Researcher: The target is a thioesterase from Pacificispira spongiicola: MLPNDGDLSLPLSLACPIEWTDYNGHMNVAYYARAFDIASAAFLSSTESPAAPLTLLRSRIDYRREVLEGAELRFDIRILPSAPDSGPHLAIFMMARPENGAESYLAAVEQREFRRP

The starting antibody Fv, with its heavy (HC) and light (LC) chains each numbered sequentially, is: VH: QVQLQESGPGLVKPSETLSLTCTVSGGSITTSVYLWGWIRQPPGKGLEWIGSIYNRGRTAYNPSLKSRVTISVDTSKNQFSLKMNSMTAADTAVYYCARLLRDVPVGGVTLTWTDRAYWGQGTLVTVSS VL: QSALTQPPSVSGAPGQRVAISCTGSSAYIGAGSKVHWYQQLPRTAPKLLIYGNTFRPSGVPDRFSGSQSGTSASLVITGLQPEDEADYFCQSYNSSTRITVFGTGTKVTVL

Folding the sequences together gives this model.
């Protein structure tokens, strides 16, 4: 569910921009997916890059709660065990902290698998 | 919780080489996304970045100090170290090791790695005859 | 030399508002670089106060706020408290050069 302390949790932060929200001020579901892509790309680019770009094979997003404009999005990323004949398998936890100072909550979780490099 | 602790001599003679070591506990230095830095502060003055290391050996140095500074990492001891040649009285300062924040531009936005920075307590290094 | 420039000092009475500027070139502020702020209490190591221009780490009071516009950033303290008397430094990181720069520092005095 939530990431464990420390080992593979690599938080990345951005604010939910108004451009990502619908007219009710809630982050559009398409932008949940875009945010996960951004977090994944940042994580992969910061580790020793493979010789070729990885191809996303599968993504599953569990949408938990709404995100409002200005909320701080923090992405905790965990490398999951994968079969020897498969590519990397990541779990990405989208944590949100409202502008009003309320406690952070889990907004969404993505599991994504890449093609064998 | 990550903790950093500086170790090394507090007194160095002019022209000699300073060697300091930062020991990291409560987290692994092998995580390639973090920026591990050395910063100094002369008494009563501001903070001066000396250099940083990440990604198992990639370094960056303050251009004004680059010719006499080397930063290295020992992953087996979870430590990183500072070596500074040709010390002078102007190098007298408190020396800190730190895990610093870095920014990553991607996908039209800029992300900040982690919401936490960690600093050692600092060690005074005096350069005196 | 020419780094991030801050006023040497600012002061205010308890309960007042003070602002600290941090000015640099586009190499250090803007264009993909974020400004982080540190509080340094006497005889202690710096402590992260604001990151990513505007975000507060857990445990930092909401009377501290940050902003950035153009090649300038600002730290604002409202409701000034005696314990806020400290040195404050801005910091940036240039991802292209991998250079970290600290501001010249500002002493905040509570009158």
């Amino acid at each position: 569910m939530l990431p464990n302390d420390g080992d593979l949790s690599l938080p990345l932060s951005l604010a939910c921009p108004i451009e990502w929200t619908d007219y009710n001020g809630h982050m559009n579901v398409a932008y949940y997916a875009r945010a996960f892509d951004i977090a994944s790309a940042a994580f992969l680019s910061s580790t020793e890059s493979p010789a070729a770009p990885l191809t996303l094979l599968r993504s599953r997003i569990d949408y938990r709660r709404e995100v409002l404009e200005g909320a701080e999005l923090r992405f905790d990323i965990r490398i999951l065990p994968s079969a020897p004949d498969s590519g990397p398998h990541l779990a990405i936890f989208m944590m949100a902290r409202p502008e009003n100072g309320a406690e952070s909550y889990l907004a969404a979780v993505e599991q994504r698998e890449f093609r064998r490099p | 919780q990550v903790q950093l602790q500086e170790s090394g001599p507090g007194l160095v003679k002019p022209s000699e080489t300073l060697s300091l070591t930062c020991t990291v506990s409560g987290g692994s230095i092998t995580t390639s996304v973090y920026l591990w830095g050395w910063i100094r502060q002369p008494p009563g003055k501001g903070l001066e970045w000396i250099g940083s290391i990440y990604n198992r050996g990639r370094t960056a140095y303050n251009p004004s100090l680059k010719s006499r500074v080397t930063i290295s990492v020992d992953t087996s001891k979870n430590q990183f170290s500072l070596k500074m040649n040709s010390m002078t009285a102007a190098d007298t300062a408190v020396y800190y090791c730190a895990r610093l924040l870095r920014d990553v531009p991607v996908g039209g936005v800029t992300l900040t790695w982690t919401d936490r920075a960690y600093w050692g307590q600092g060690t005074l290094v005096t350069v005196s005859s | 030399q020419s780094a991030l420039t801050q006023p040497p000092s600012v002061s205010g009475a308890p309960g007042q508002r003070v602002a600290i500027s941090c000015t640099g070139s586009s190499a250090y502020i803007g264009a993909g670089s974020k400004v982080h702020w540190y509080q340094q209490l006497p005889r202690t190591a710096p402590k992260l106060l604001i990151y990513g221009n505007t975000f507060r780490p857990s445990g930092v009071p909401d009377r501290f706020s940050g902003s950035q516009s153009g090649t300038s950033a600002s730290l604002v303290i409202t409701g000034l408290q005696p314990e806020d008397e400290a040195d404050y430094f801005c910091q940036s990181y240039n991802s292209s050069t991998r250079i970290t720069v600290f501001g010249t520092g500002t002493k905040v005095t509570v009158l």

Modeller: None of these binders has been made or tested; structures and outcomes alike are predictions.

Researcher: Could LC S33N weaken the interaction with the target?

Modeller: Yes, it likely weakens it. LC Ser33, in CDR-L1, has no steady target contact, and with Asn the complex cannot be modelled confidently. The contacts don't explain why.

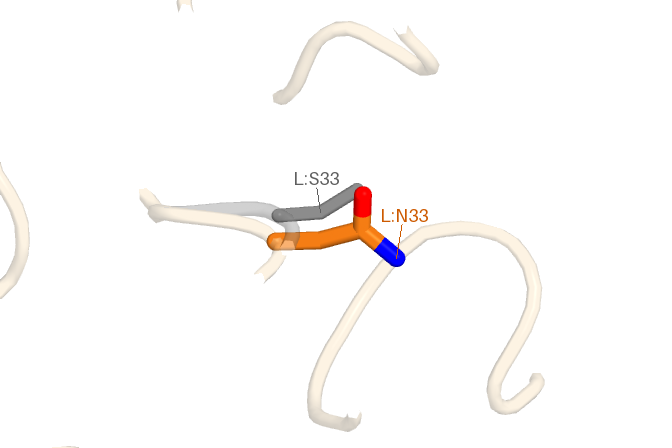
LC S33N laid onto the starting pose, with the old side chain gray and the new one orange; target residues, blue in these close-ups, are too distant to appear. Each close-up shows one of several predicted models, with close polar atoms joined by dashes; a bond that most other predictions lack is treated as absent in the text.

Researcher: Is binding preserved, improved, or reduced following LC F55M?

Modeller: Reduced, by prediction. LC Phe55, in CDR-L2, rests against the target's Leu14, Ala15 and Glu72, whereas Met gives no reliable pose. A flexible hydrophobic chain may be a poor substitute for a flat ring on these strands.

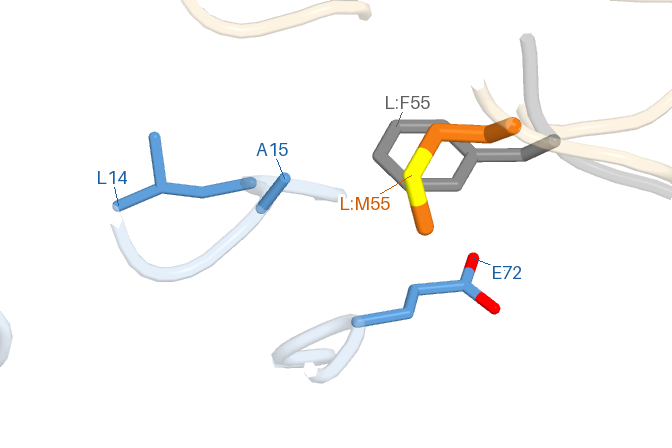
LC F55M with the target's Leu14, Ala15 and Glu72.

Researcher: What is the net effect of LC F55R?

Modeller: A predicted loss in binding. Arg might in principle pair with the target's Glu72, but again no dependable pose emerges. Both replacements suggest that the ring matters, so the starting design remains the current lead.

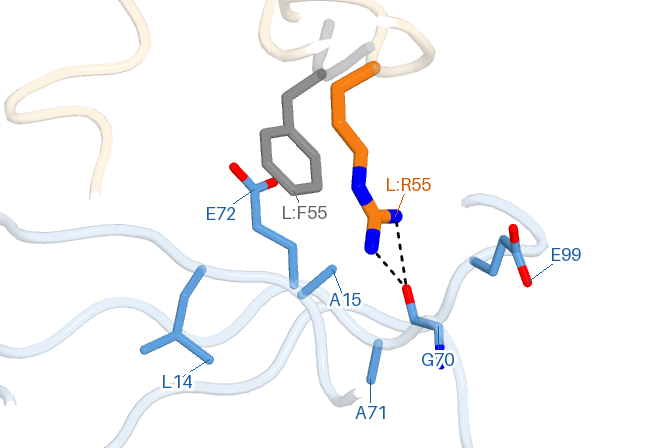
LC F55R with target residues including Leu14, Ala15, Glu72 and Glu99.

Researcher: Does HC V109Y hurt binding?

Modeller: No, it is predicted to help greatly. In CDR-H3, HC Val109 touches only the target's Ile38. Tyr keeps that contact, reaches Leu14 and Trp20, and hydrogen-bonds to Trp20, probably because a large ring with a polar tip spans a patch that Val cannot. Elsewhere, HC Trp113 gains a hydrogen bond to the target's Ser46, while HC Ser32 and Gly107 lose theirs to the target. This variant becomes the current lead.

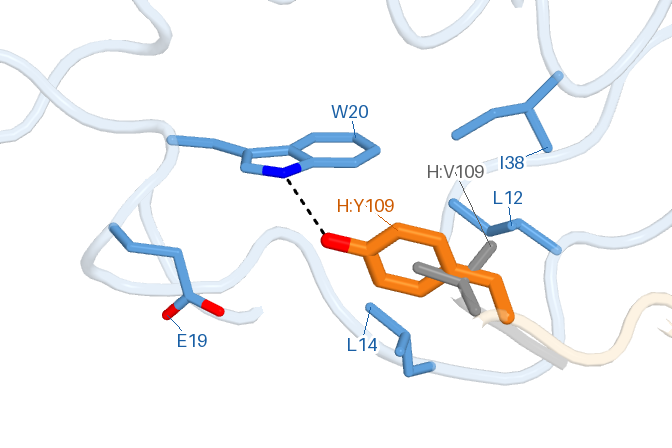
HC V109Y with target residues including Leu14, Glu19, Trp20 and Ile38.

Researcher: Verdict on HC T31I?

Modeller: Beneficial, as modelled. HC Thr31, in CDR-H1, makes no lasting contact, while Ile lies against Leu10 in a target loop. Trading a hydroxyl for more hydrocarbon plausibly suits that nonpolar neighbour. The mutation is carried forward.

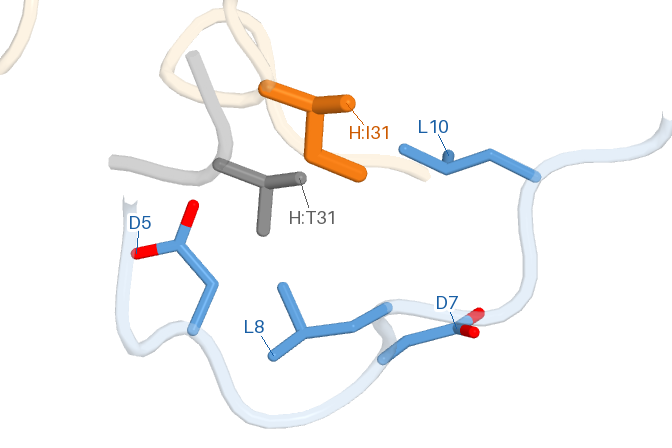
HC T31I with the target's Asp5, Asp7, Leu8 and Leu10.

Researcher: Could HC N55D weaken the interaction?

Modeller: Yes, it is expected to. In the current lead, HC Asn55 in CDR-H2 hydrogen-bonds to the backbone of the target's Ser46. Asp holds no steady contact, perhaps because it lacks the amide donor and brings negative charge toward the target's Glu48. HC Ser32 regains its bond to Ser46, but HC Arg102 and Trp113 lose touch with that residue. Asn stays.

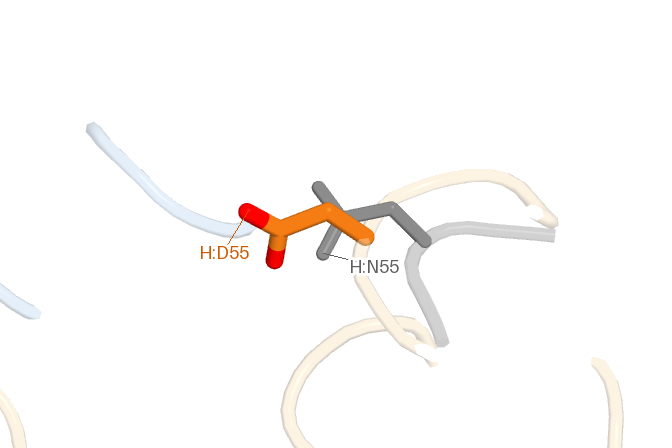
HC N55D with the previous binder laid onto the new pose and no target residue close enough to draw.

Researcher: Is binding preserved, improved, or reduced following HC G107D + LC K34L?

Modeller: The prediction is improved binding. Neither original residue has a steady contact in the current lead. HC Asp107, in CDR-H3, only grazes the target's Arg34, though the charges are complementary, and LC Leu34, in CDR-L1, makes no lasting contact. The clearer gains are in CDR-H1, where HC Ile31 and Tyr34 engage the target's Asp5, while HC Tyr109 loses the target's Leu14. The effect may be indirect, and neither mutation can be credited alone. Both join the current lead.

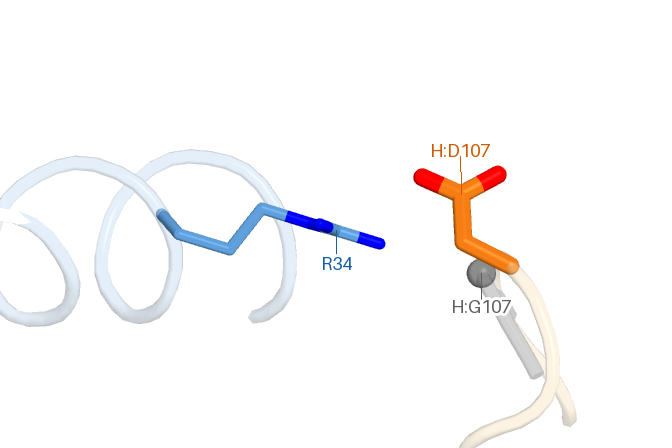
HC G107D with the target's Arg34.

Researcher: What is the net effect when the current lead is altered to give HC I31T + HC V104L?

Modeller: A large predicted loss. HC Ile31 now lies along the target's Pro3, Asn4 and Asp5; Thr gives up those contacts, and HC Tyr34 loses its hydrogen bond to Asp5. In CDR-H3, HC Leu104 touches the target's Ala42 just as Val does, but HC Val106 and Leu111 each lose a contact on that helix. The earlier gain from Ile31 suggests that reverting it costs something, though the bulkier Leu may contribute too. Neither is kept.

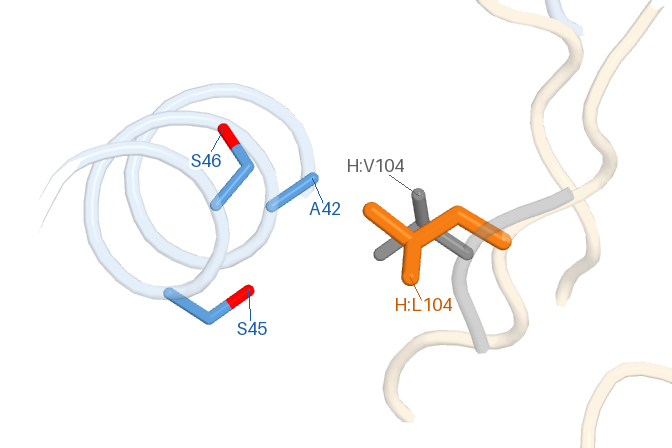
HC V104L with the target's Ala42, Ser45 and Ser46.

Researcher: Does HC Y34E hurt binding?

Modeller: Yes, the prediction is that it does. HC Tyr34 both touches and hydrogen-bonds to the target's Asp5. Glu contacts the target's Leu10 instead, and HC Ile31 slips off Asn4 and Asp5. Losing the ring and its hydroxyl donor probably loosens this loop, and like charges may add repulsion. Tyr stays.

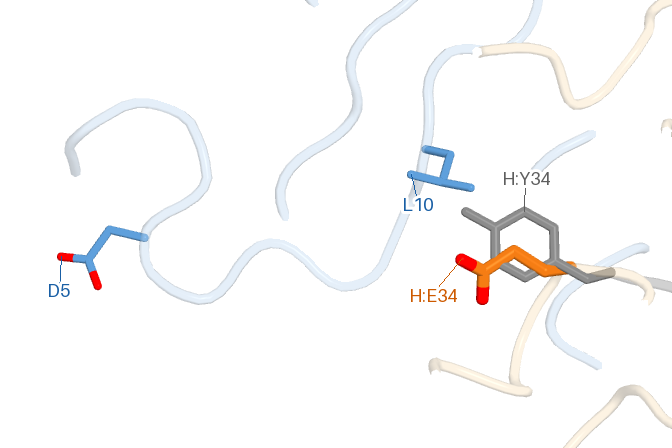
HC Y34E with the target's Asp5 and Leu10.

Researcher: Verdict on HC I31S + HC D115F?

Modeller: Strongly detrimental, as computed. In the current lead, HC Ile31 covers the target's Pro3 to Asp5, and HC Asp115 in CDR-H3 forms a salt bridge with the target's Arg74. The variant has no trustworthy pose. Ser offers less packing surface and Phe has no charge, but their shares of the loss cannot be separated. Both are dropped.

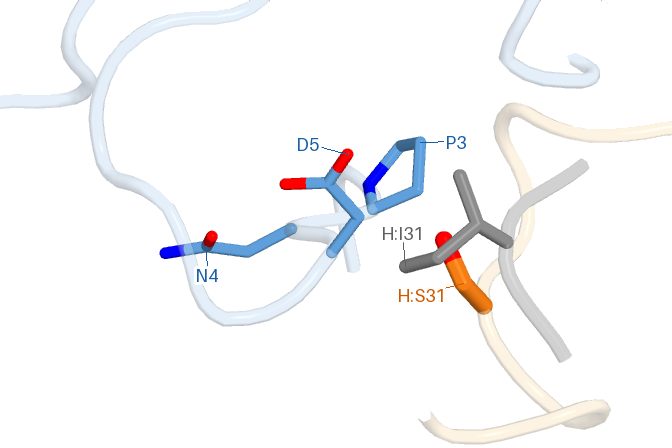
HC I31S laid onto the current lead's pose, with the target's Pro3, Asn4 and Asp5.

Researcher: Could HC Y34N + HC D115E weaken the interaction?

Modeller: Yes, it likely weakens it greatly. HC Glu115 keeps the salt bridge to the target's Arg74. HC Asn34, however, loses Tyr's hold on the target's Asp5, and HC Ile31 again leaves Asn4 and Asp5. That echoes HC Y34E and points toward the missing Tyr, although the longer acid may carry its own cost. The current lead stands.

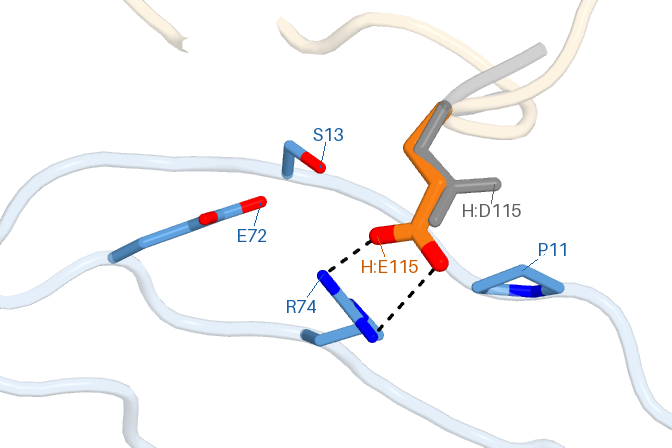
HC D115E with the target's Pro11, Ser13, Glu72 and Arg74.

Researcher: Is binding preserved, improved, or reduced following LC T54S?

Modeller: It should be roughly preserved. Neither Thr nor Ser at this CDR-L2 position steadily touches the target, so the missing methyl probably matters little. The current lead keeps Thr.

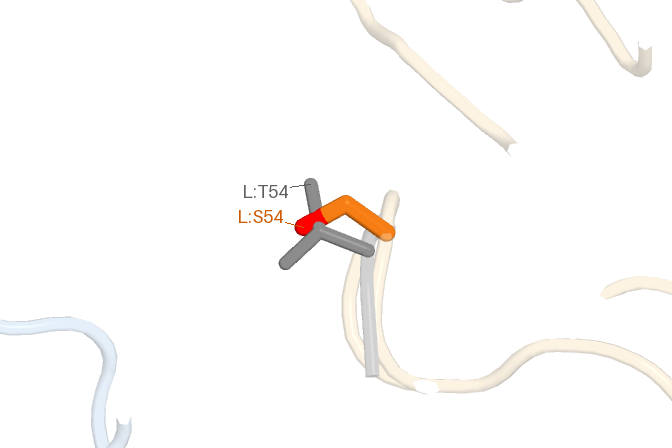
LC T54S, with no target residue close enough to draw.

Researcher: What is the net effect of HC Y109R?

Modeller: A large loss in predicted binding. In the current lead, HC Tyr109 nestles against the target's Pro17, Trp20 and Ile38 and hydrogen-bonds to Glu19 and Trp20. With Arg, the pose becomes uncertain. Given Val's showing too, this patch seems to need a broad ring rather than length or a charge to match Glu19. Tyr is retained.

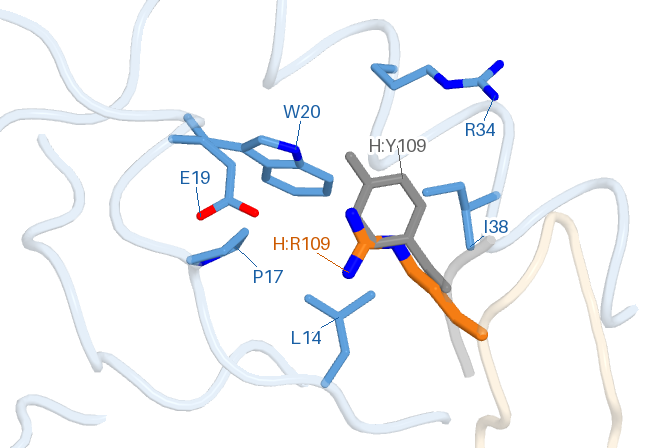
HC Y109R with target residues including Pro17, Glu19, Trp20, Arg34 and Ile38.

Researcher: Does HC L111F hurt binding?

Modeller: Yes, it is predicted to hurt considerably. HC Leu111, in CDR-H3, sits among the target's Leu12, Leu14, Ile38, Ala42 and Phe75. Phe keeps all of these and adds Ala39, so the contacts alone don't explain the drop. The ring may crowd a pocket that Leu already fills. Leu stays.

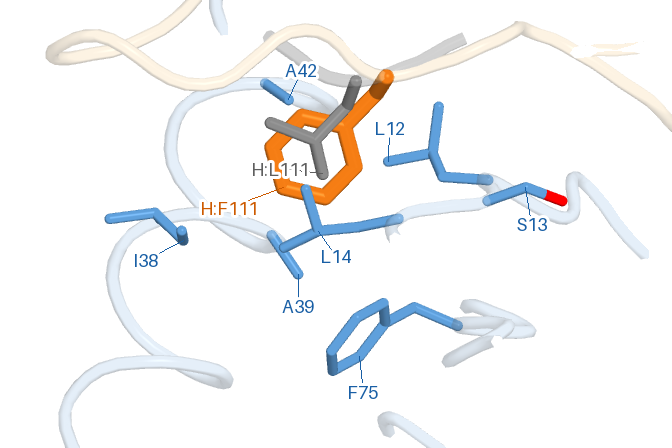
HC L111F with target residues including Leu12, Leu14, Ile38, Ala39, Ala42 and Phe75.

Researcher: Which design comes out best overall?

Modeller: The current lead, carrying HC T31I + HC G107D + HC V109Y + LC K34L. It has a confidently modelled interface and is predicted to bind far better than the start.

Its sequence is: VH: QVQLQESGPGLVKPSETLSLTCTVSGGSITISVYLWGWIRQPPGKGLEWIGSIYNRGRTAYNPSLKSRVTISVDTSKNQFSLKMNSMTAADTAVYYCARLLRDVPVDGYTLTWTDRAYWGQGTLVTVSS VL: QSALTQPPSVSGAPGQRVAISCTGSSAYIGAGSLVHWYQQLPRTAPKLLIYGNTFRPSGVPDRFSGSQSGTSASLVITGLQPEDEADYFCQSYNSSTRITVFGTGTKVTVL

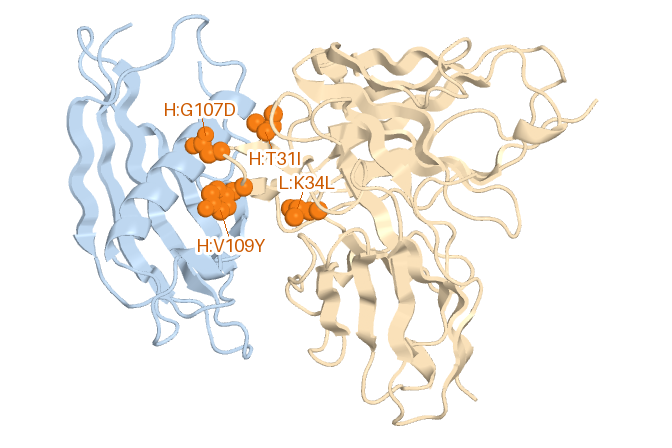
The final complex, with the target pale blue, the binder pale orange and side chains that differ from the start as orange spheres.

Researcher: What does this target want from a binder?

Modeller: The predictions favor a largely hydrophobic CDR-H3 lying between the target's strands and helices. That means Tyr at HC 109 against Trp20, and Leu at HC 111 in the pocket by Leu12 and Ile38. HC Val104, Val106 and Trp113 cover the target's helix from Ile38 to Ser46, and HC Thr112 pairs backbone to backbone with its Ser13.

Around that core, they favor Ile at HC 31 and Tyr at HC 34 on the target's N-terminal loop, Asn over Asp at HC 55, and Phe at LC 55 against the target's Ala15 and Glu72. HC Asp115 and HC Arg56 supply salt bridges to the target's Arg74 and Glu48, while LC Tyr51 hydrogen-bonds to its Glu72 and Arg97. HC Asp107 and LC Leu34 are supported only as a pair.

The predictions argue against trading the rings at HC 34, HC 109 or LC 55 for charged or flexible side chains, placing small polar residues at HC 31, putting Asn at LC 33, or enlarging HC 111 to Phe.